Client: My target is a peptidase C39 domain-containing protein: MVLNQGQLPTCGPNSCAMVMDTVGLKYDLGKLVTDAKVTTNGARMNDLATAMRNQGLSDAKFTAKISIEDLALATSKGNPVIVAMKLDRGGHAVVVDGITVRNGQQVVAIRDPALGRQYFTPLNEFKEKFMGQAIITNSPK

My starting minibinder is: GESEEEREERNYRRSREYMRIMNELMRRAAELAERGASKEEFESLVKEFRRIGLEAMKDASPETISTISKFFDQLFLEFGIIAELIANQ

Structure prediction before any mutation:
């Protein structure tokens, strides 16, 4: 997708909102935007984690490099993970819902705030764009 | 008076409505891209959704409204660039 770049200011906070909805927490999007220090250059992943913690997702934690194994483990418990994906002109935040097998192939379940829908992508294609940065939650299981 | 719980619920409802609006914008933008729509069609879409989105957030803080307005300014430019790329190839 070329419609959403790391320069678009709301892909990070929108990903946060998706996670908050998934784990059953209410959120104020305006406060997510403000607390994440969103600019026209977007938001830092660490600031997004802080913004979510400020609204009650108290165990949200930024990590600079998550393994695929740890990504799979976190999502298998029902806790979606925000990850950074590289684009031609910077990074883009998306929500990973899980890693599973379809037709003998490992796929990643993604919600991309710029697409407005969920989709599955082959793991090898995901790895090509995956920057390693993630926000993990360990909210009540 | 509005209680803290009522204000929290109002802020949440406003946030969900804005997210729904943005999802629809992106869905319609994808449809325009799929059929090779003109630059003017992309720009009209952004102008329509800027109005709707800012109305949905009219009670947000001035800081939030300013950031959202700048988001739509940038989106207008990016959709224009994408539309020209589609038209040229």
């Amino acid at each position: 997708m070329v419609l959403n770049q790391g320069q678009l200011p709301t892909c990070g906070p929108n990903s946060c909102a998706m996670v908050m909805d998934t784990v059953g927490l209410k959120y104020d999007l305006g406060k997510l935007v403000t607390d994440a220090k969103v600019t026209t250059n977007g938001a830092r992943m660490n600031d997004l984690a802080t913004a979510m913690r400020n609204q009650g997702l108290s165990d949200a934690k930024f990590t600079a490099k998550i393994s695929i194994e740890d990504l799979a483990l976190a999502t298998s418990k029902g806790n979606p993970v925000i990850v950074a994906m590289k684009l031609d002109r910077g990074g883009h935040a998306v929500v990973v819902d899980g890693i599973t097998v379809r037709n003998g192939q490992q796929v990643v379940a993604i919600r991309d705030p710029a697409l407005g829908r969920q989709y599955f992508t082959p793991l090898n294609e995901f790895k090509e764009k995956f920057m390693g940065q993630a926000i993990i939650t360990n909210s009540p299981k | 008076g509005e209680s803290e719980e009522e204000r929290e619920e109002r802020n949440y409802r406003r946030s969900r409505e804005y997210m729904r609006i943005m999802n629809e914008l992106m869905r319609r933008a994808a449809e325009l891209a799929e059929r090779g729509a003109s630059k003017e069609e992309f720009e009209s879409l952004v102008k329509e959704f800027r109005r709707i989105g800012l109305e949905a957030m009219k009670d947000a803080s001035p800081e939030t409204i300013s950031t959202i307005s700048k988001f739509f300014d940038q989106l207008f430019l990016e959709f224009g660039i994408i539309a020209e790329l589609i038209a040229n190839q």

Where do they meet?

Consultant: Binder helix 1 lies along target D21 and K26 through L29, reaching A114 to G116. Helix 3 covers target G30, V33, V38, T40, L3 and Q7 through T10. All structures and binding changes here are computed, and none is confirmed by measurement.

Client: Taking the starting binder as the incumbent, is M19→Q/T64→S predicted to bind more tightly?

Consultant: No, far less tightly. In the incumbent, M19 rests against target N14, A17 and L29, while T64 hydrogen-bonds to the backbone of target G30. Both substitutions reduce nonpolar surface, but the design has no reliable pose, and neither can be singled out.

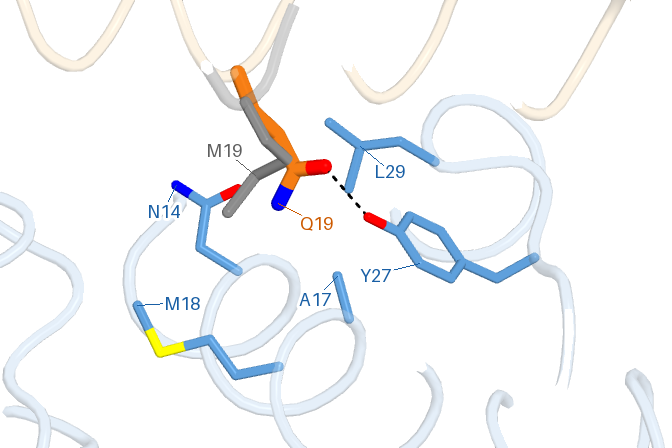
M19→Q beside target N14, A17, M18, Y27 and L29, with the old side chain gray, the new orange and target residues blue. Here and below, any dashes link polar atoms that lie close in one sampled model; the text follows the consensus of the predictions, so the two can differ.

Client: How would Y12→V change the predicted interaction?

Consultant: It would weaken it greatly, leaving no trustworthy pose. Y12 hydrogen-bonds to target D21 and lies against target K26 and Y27. Valine lacks both the hydroxyl and the reach, which probably explains the loss.

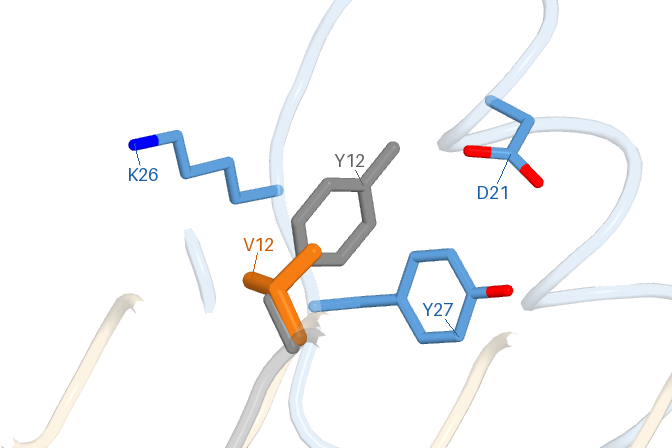
Y12→V overlaid on the incumbent's pose, with target D21, K26 and Y27.

Client: Would ordering S15→Y/Q74→H give me a better binder?

Consultant: No, a far worse one is predicted, with uncertain placement. S15 nestles against target Y27, D28 and L29, hydrogen-bonding to the last one's backbone; Q74 bonds to target Q7's backbone. Tyrosine may be too bulky, though histidine could also contribute.

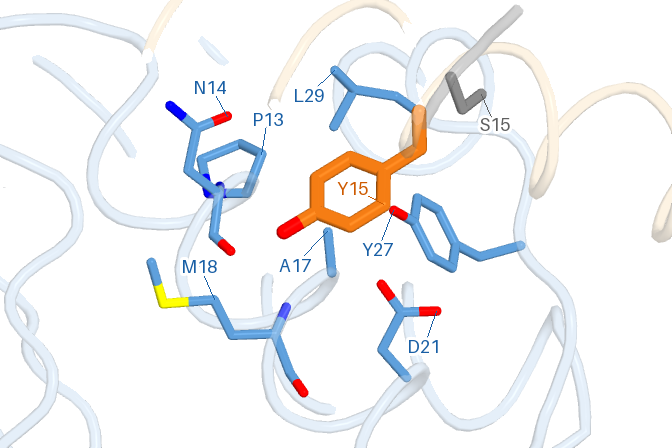
S15→Y overlaid on the incumbent's pose, near target A17, Y27 and L29.

Client: Tell me what E9→M does to predicted affinity.

Consultant: It lowers it. Methionine still touches target K26 but cannot keep glutamate's salt bridge, suggesting that the charge matters. Binder M26 gains contact with target L8, while binder K70 leaves target T40.

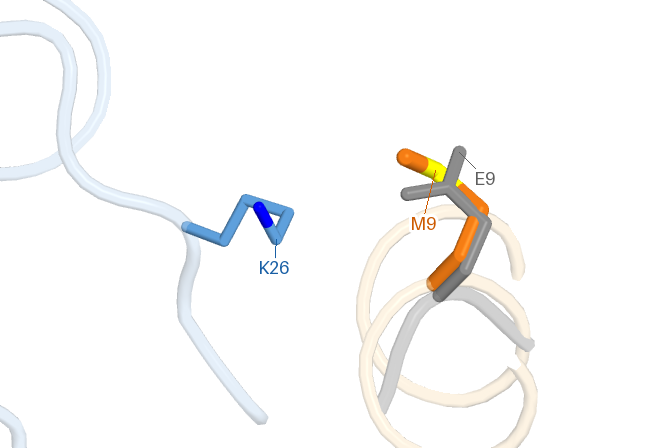
E9→M beside target K26.

Client: Which way does affinity move with R16→L/I82→M?

Consultant: Sharply downward in the prediction, with no settled pose. R16 only grazes target D21 and Y27, and I82 contacts target L3. Losing a positive charge near the aspartate may hurt, but the substitutions aren't separated.

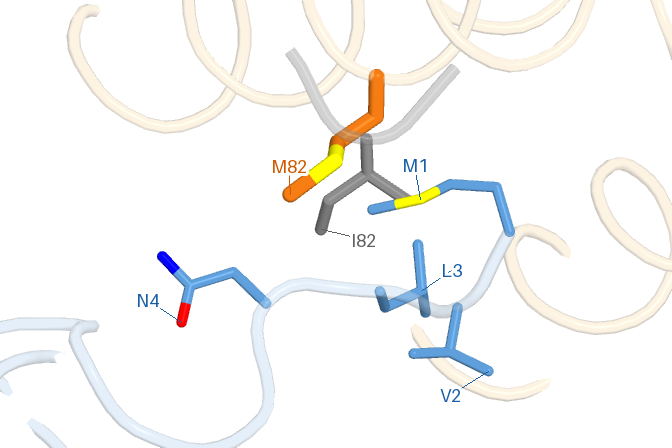
I82→M near target M1, V2, L3 and N4.

Client: Does E63→A/I82→L bind more tightly than the incumbent?

Consultant: No, it is predicted to bind less tightly, and its placement is unclear. E63 hardly reaches target T34. Leucine branches differently from isoleucine and might fit target L3 less well, though that is a guess.

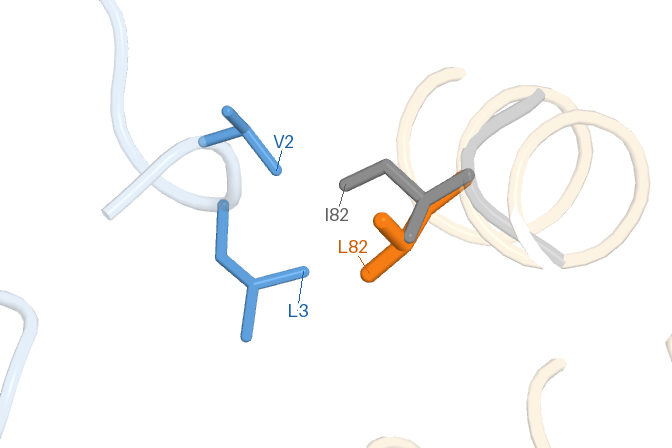
I82→L overlaid on the incumbent's pose, with target V2 and L3.

Client: How would N11→Q/S15→L change the interaction?

Consultant: It is expected to weaken it severely, with no dependable pose. N11 hydrogen-bonds to target D28, and a longer amide may miss that partner. Leucine removes S15's hydroxyl and, like tyrosine, probably crowds the space beside target L29.

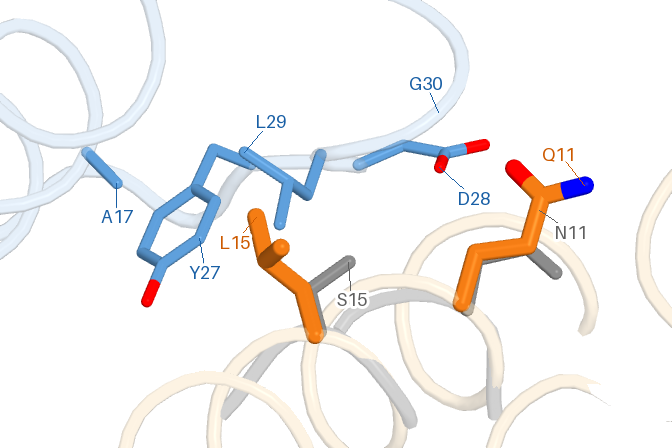
N11→Q/S15→L overlaid on the incumbent's pose, near target Y27, D28 and L29.

Client: Would M26→Q/E78→R be a better binder to order?

Consultant: No, a worse one by prediction. Where M26 touches target A114 and L115, glutamine keeps only A114. E78 skims target Q7 and R89, whereas arginine hydrogen-bonds to target T40's backbone. That bond may not offset the lost hydrophobic contact.

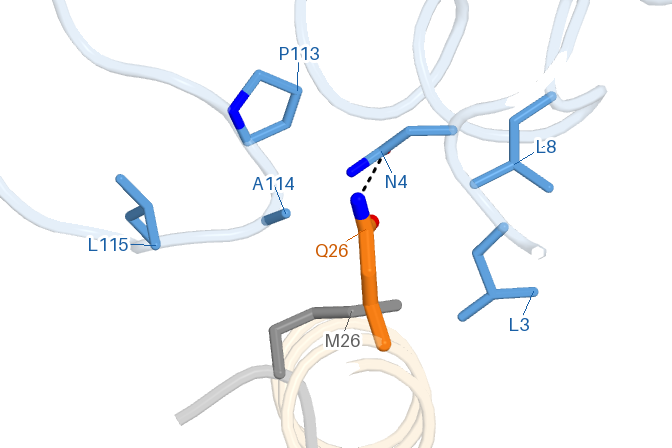
M26→Q near target L8, A114 and L115.

Client: What does R16→A/E78→K do to affinity?

Consultant: It lowers predicted affinity greatly and leaves the pose unresolved. Both original residues touch the target only lightly, so contacts explain little. Charge might matter: alanine removes a cation near target D21, and lysine adds one near target R89.

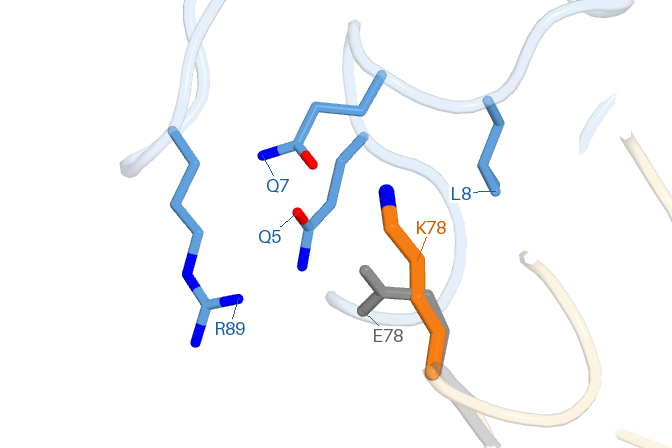
E78→K overlaid on the incumbent's pose, near target Q7, L8 and R89.

Client: Which direction does affinity take with M57→T/E78→F?

Consultant: Downward, as modelled. Threonine gives up M57's faint contact with target G30 in helix 2's approach to the site. Phenylalanine settles against target Q7 and L8, and binder M26 and L75 also reach that leucine. However, binder T64 and K70 lose packing against target G30 and T40, so the gains apparently come at a cost.

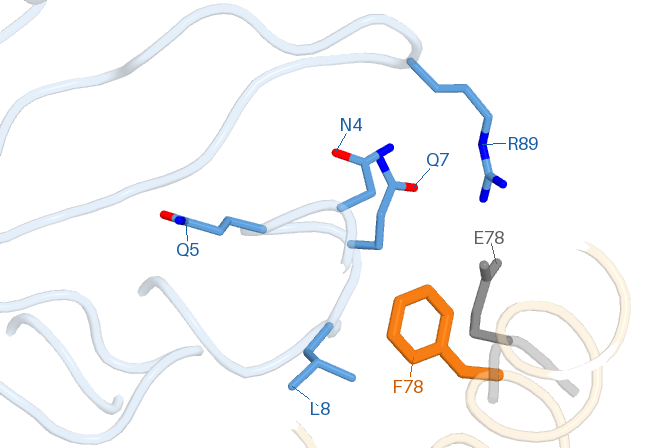
E78→F near target Q7, L8 and R89.

Client: Is R16→W predicted to bind more tightly?

Consultant: No, much less tightly, without a credible pose. This isolates position 16, which matters despite its slight contact with target D21 and Y27. Lost charge or added bulk could be responsible.

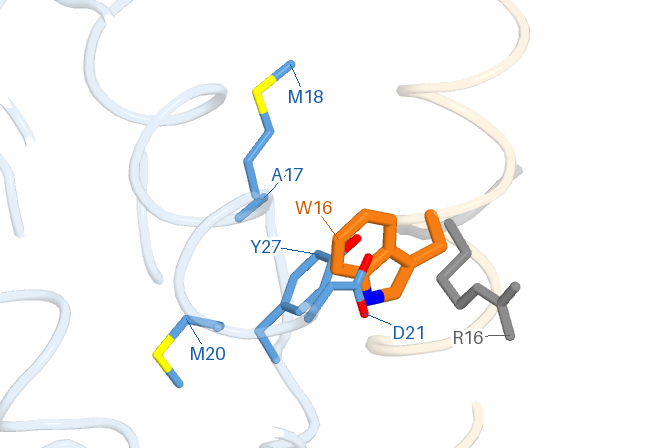
R16→W overlaid on the incumbent's pose, near target D21 and Y27.

Client: How would T64→A/T67→I change the interaction?

Consultant: It would strengthen it in the prediction, making this design the incumbent. Alanine stays against target G30 without threonine's hydrogen bond. Isoleucine keeps the contacts with target V33 and V38, and plausibly suits those valines better than a polar residue does. The credit belongs to the pair.

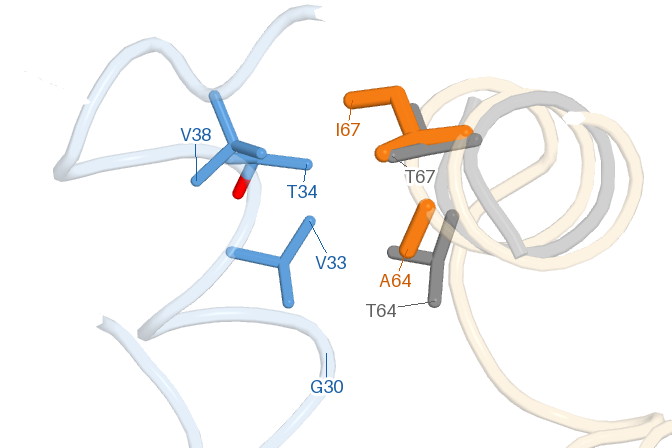
T64→A/T67→I with target G30, V33, T34 and V38.

Client: Would ordering E9→K/L85→P improve on that?

Consultant: No, a worse binder is predicted. Lysine replaces the salt bridge to target K26 with a glancing approach between like charges. Proline loses L85's light touch on target M1 and may disturb helix 3, although binder F42 picks up that methionine.

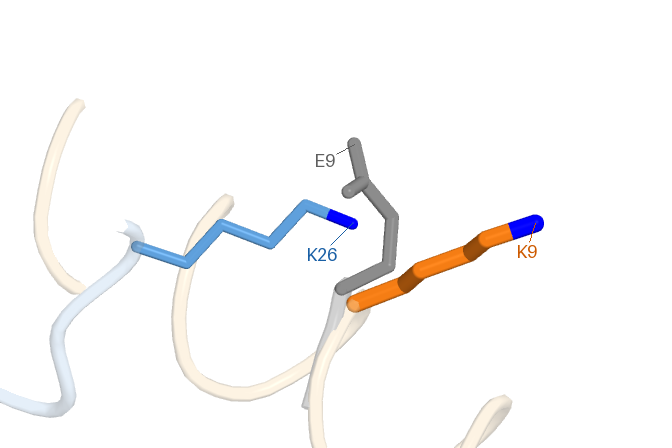
E9→K beside target K26.

Client: Tell me what R16→E does to affinity.

Consultant: It lowers it steeply, according to the prediction. In this incumbent, R16 forms a salt bridge with target D21 and leans on target Y27. Glutamate puts a negative charge beside that aspartate, probably turning attraction into repulsion.

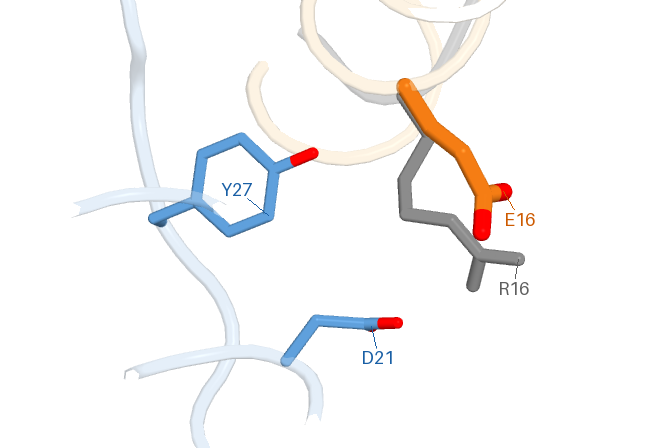
R16→E with target D21 and Y27.

Client: Where does predicted affinity go with E9→W/M26→D?

Consultant: Far downward, and no convincing pose emerges. Tryptophan cannot form the salt bridge to target K26, and aspartate puts a charge where methionine meets nonpolar target A114. Either could be costly.

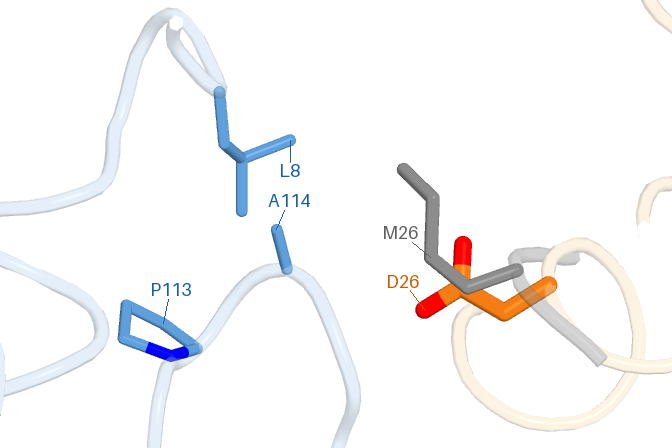
M26→D overlaid on the incumbent's pose, with target L8, P113 and A114.

Client: Does R16→K/I67→V bind more tightly?

Consultant: No, about as tightly in the prediction, so the incumbent stays. Lysine loses the salt bridge to target D21 and just brushes target Y27, but its positive charge may suffice. Valine retains isoleucine's contacts with target V33 and V38.

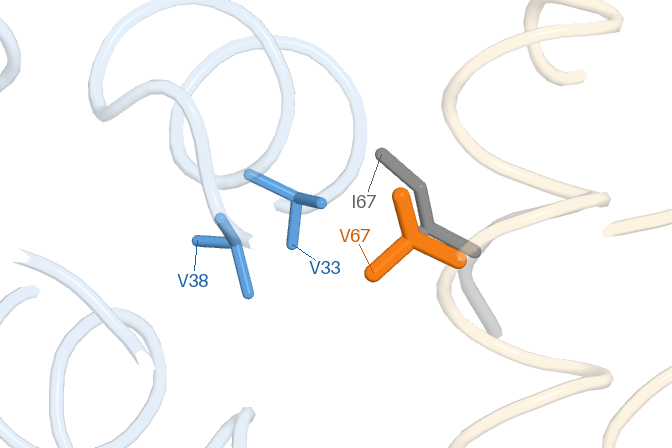
I67→V with target V33 and V38.

Client: How would F71→L change the interaction?

Consultant: It is predicted to strengthen it, and this design becomes the incumbent. Leucine keeps phenylalanine's contacts with target P9 and T10 and adds target V38. The binder shifts, bringing its M19, M22 and M26 against target Y27, T10 and L115, respectively. The smaller side chain may let the helices seat better.

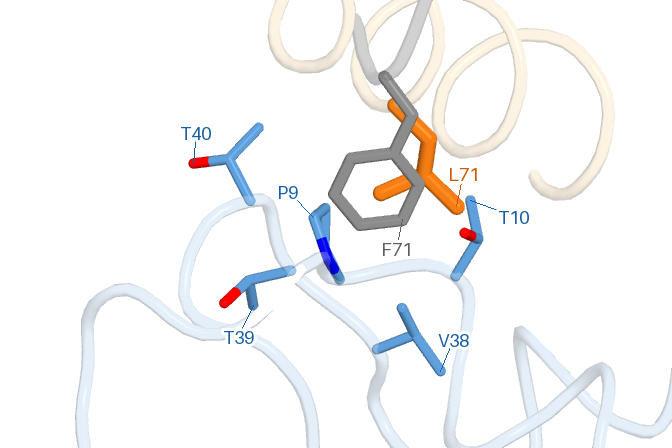
F71→L near target P9, T10 and V38.

Client: Would ordering R16→A/Y18→R give me a better binder?

Consultant: No, a far worse one is expected, with no clear pose. R16 is only lightly touching target D21 and Y27 here, but alanine again removes its charge. Arginine replaces the ring that Y18 lays against target L29. Both may contribute.

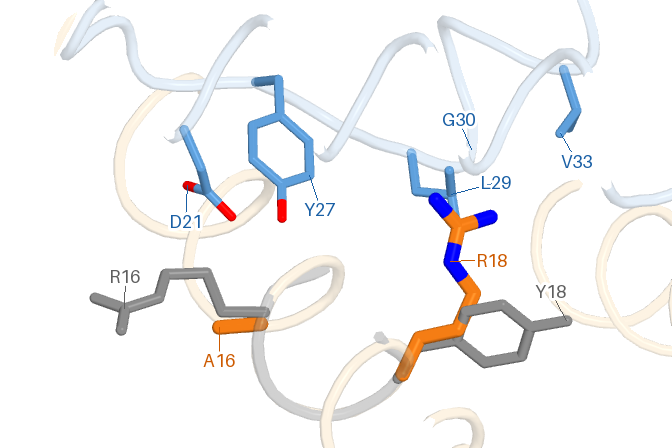
R16→A/Y18→R overlaid on the incumbent's pose, near target D21, Y27 and L29.

Client: What does A30→N/E78→I do to predicted affinity?

Consultant: It raises it, so both substitutions join the incumbent. Asparagine trades alanine's contact with target L115 for one with target L3 and a hydrogen bond to target A114's backbone. Isoleucine keeps glutamate's contact with target L8 and probably suits that leucine better.

The pose shifts too: binder M26, M57 and F79 gain target L8, L29 and L3, respectively. Binder M19 leaves target Y27, binder M26 leaves target L115, and binder E34 loses a salt bridge to target R117. Neither substitution can claim the gain alone.

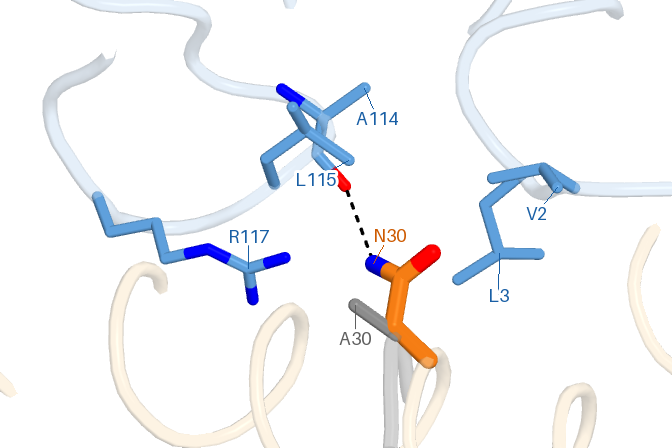
A30→N near target L3, A114, L115 and R117.

Client: Which design is best overall?

Consultant: The one carrying A30→N/T64→A/T67→I/F71→L/E78→I, predicted to bind far better than the start, with a confidently modelled interface: GESEEEREERNYRRSREYMRIMNELMRRANELAERGASKEEFESLVKEFRRIGLEAMKDASPEAISIISKLFDQLFLIFGIIAELIANQ

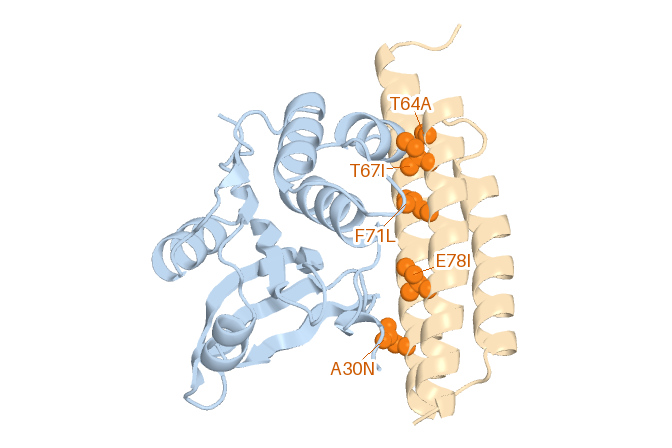
The final complex, with the target pale blue, the binder pale orange and side chains that differ from the start as orange spheres.

Client: So what does this target want from a binder?

Consultant: On helix 1, the predictions favor precise polar partners: E9 for target K26, Y12 and a positive residue at 16 for target D21, and small S15 for target L29's backbone. They favor keeping Y18, M19 and M26 for packing and accept N30 beside target A114, though the evidence for these, as for S15, comes from paired substitutions.

On helix 3, they favor aliphatic side chains: alanine at 64 against target G30, isoleucine or valine at 67 against target V33 and V38, leucine at 71 against target P9 and T10, and isoleucine at 78 and 82 against target L8 and L3.

They argue against shrinking Y12, removing or reversing the charges at 9 and 16 and, more tentatively, enlarging S15 or making positions 19 and 26 polar.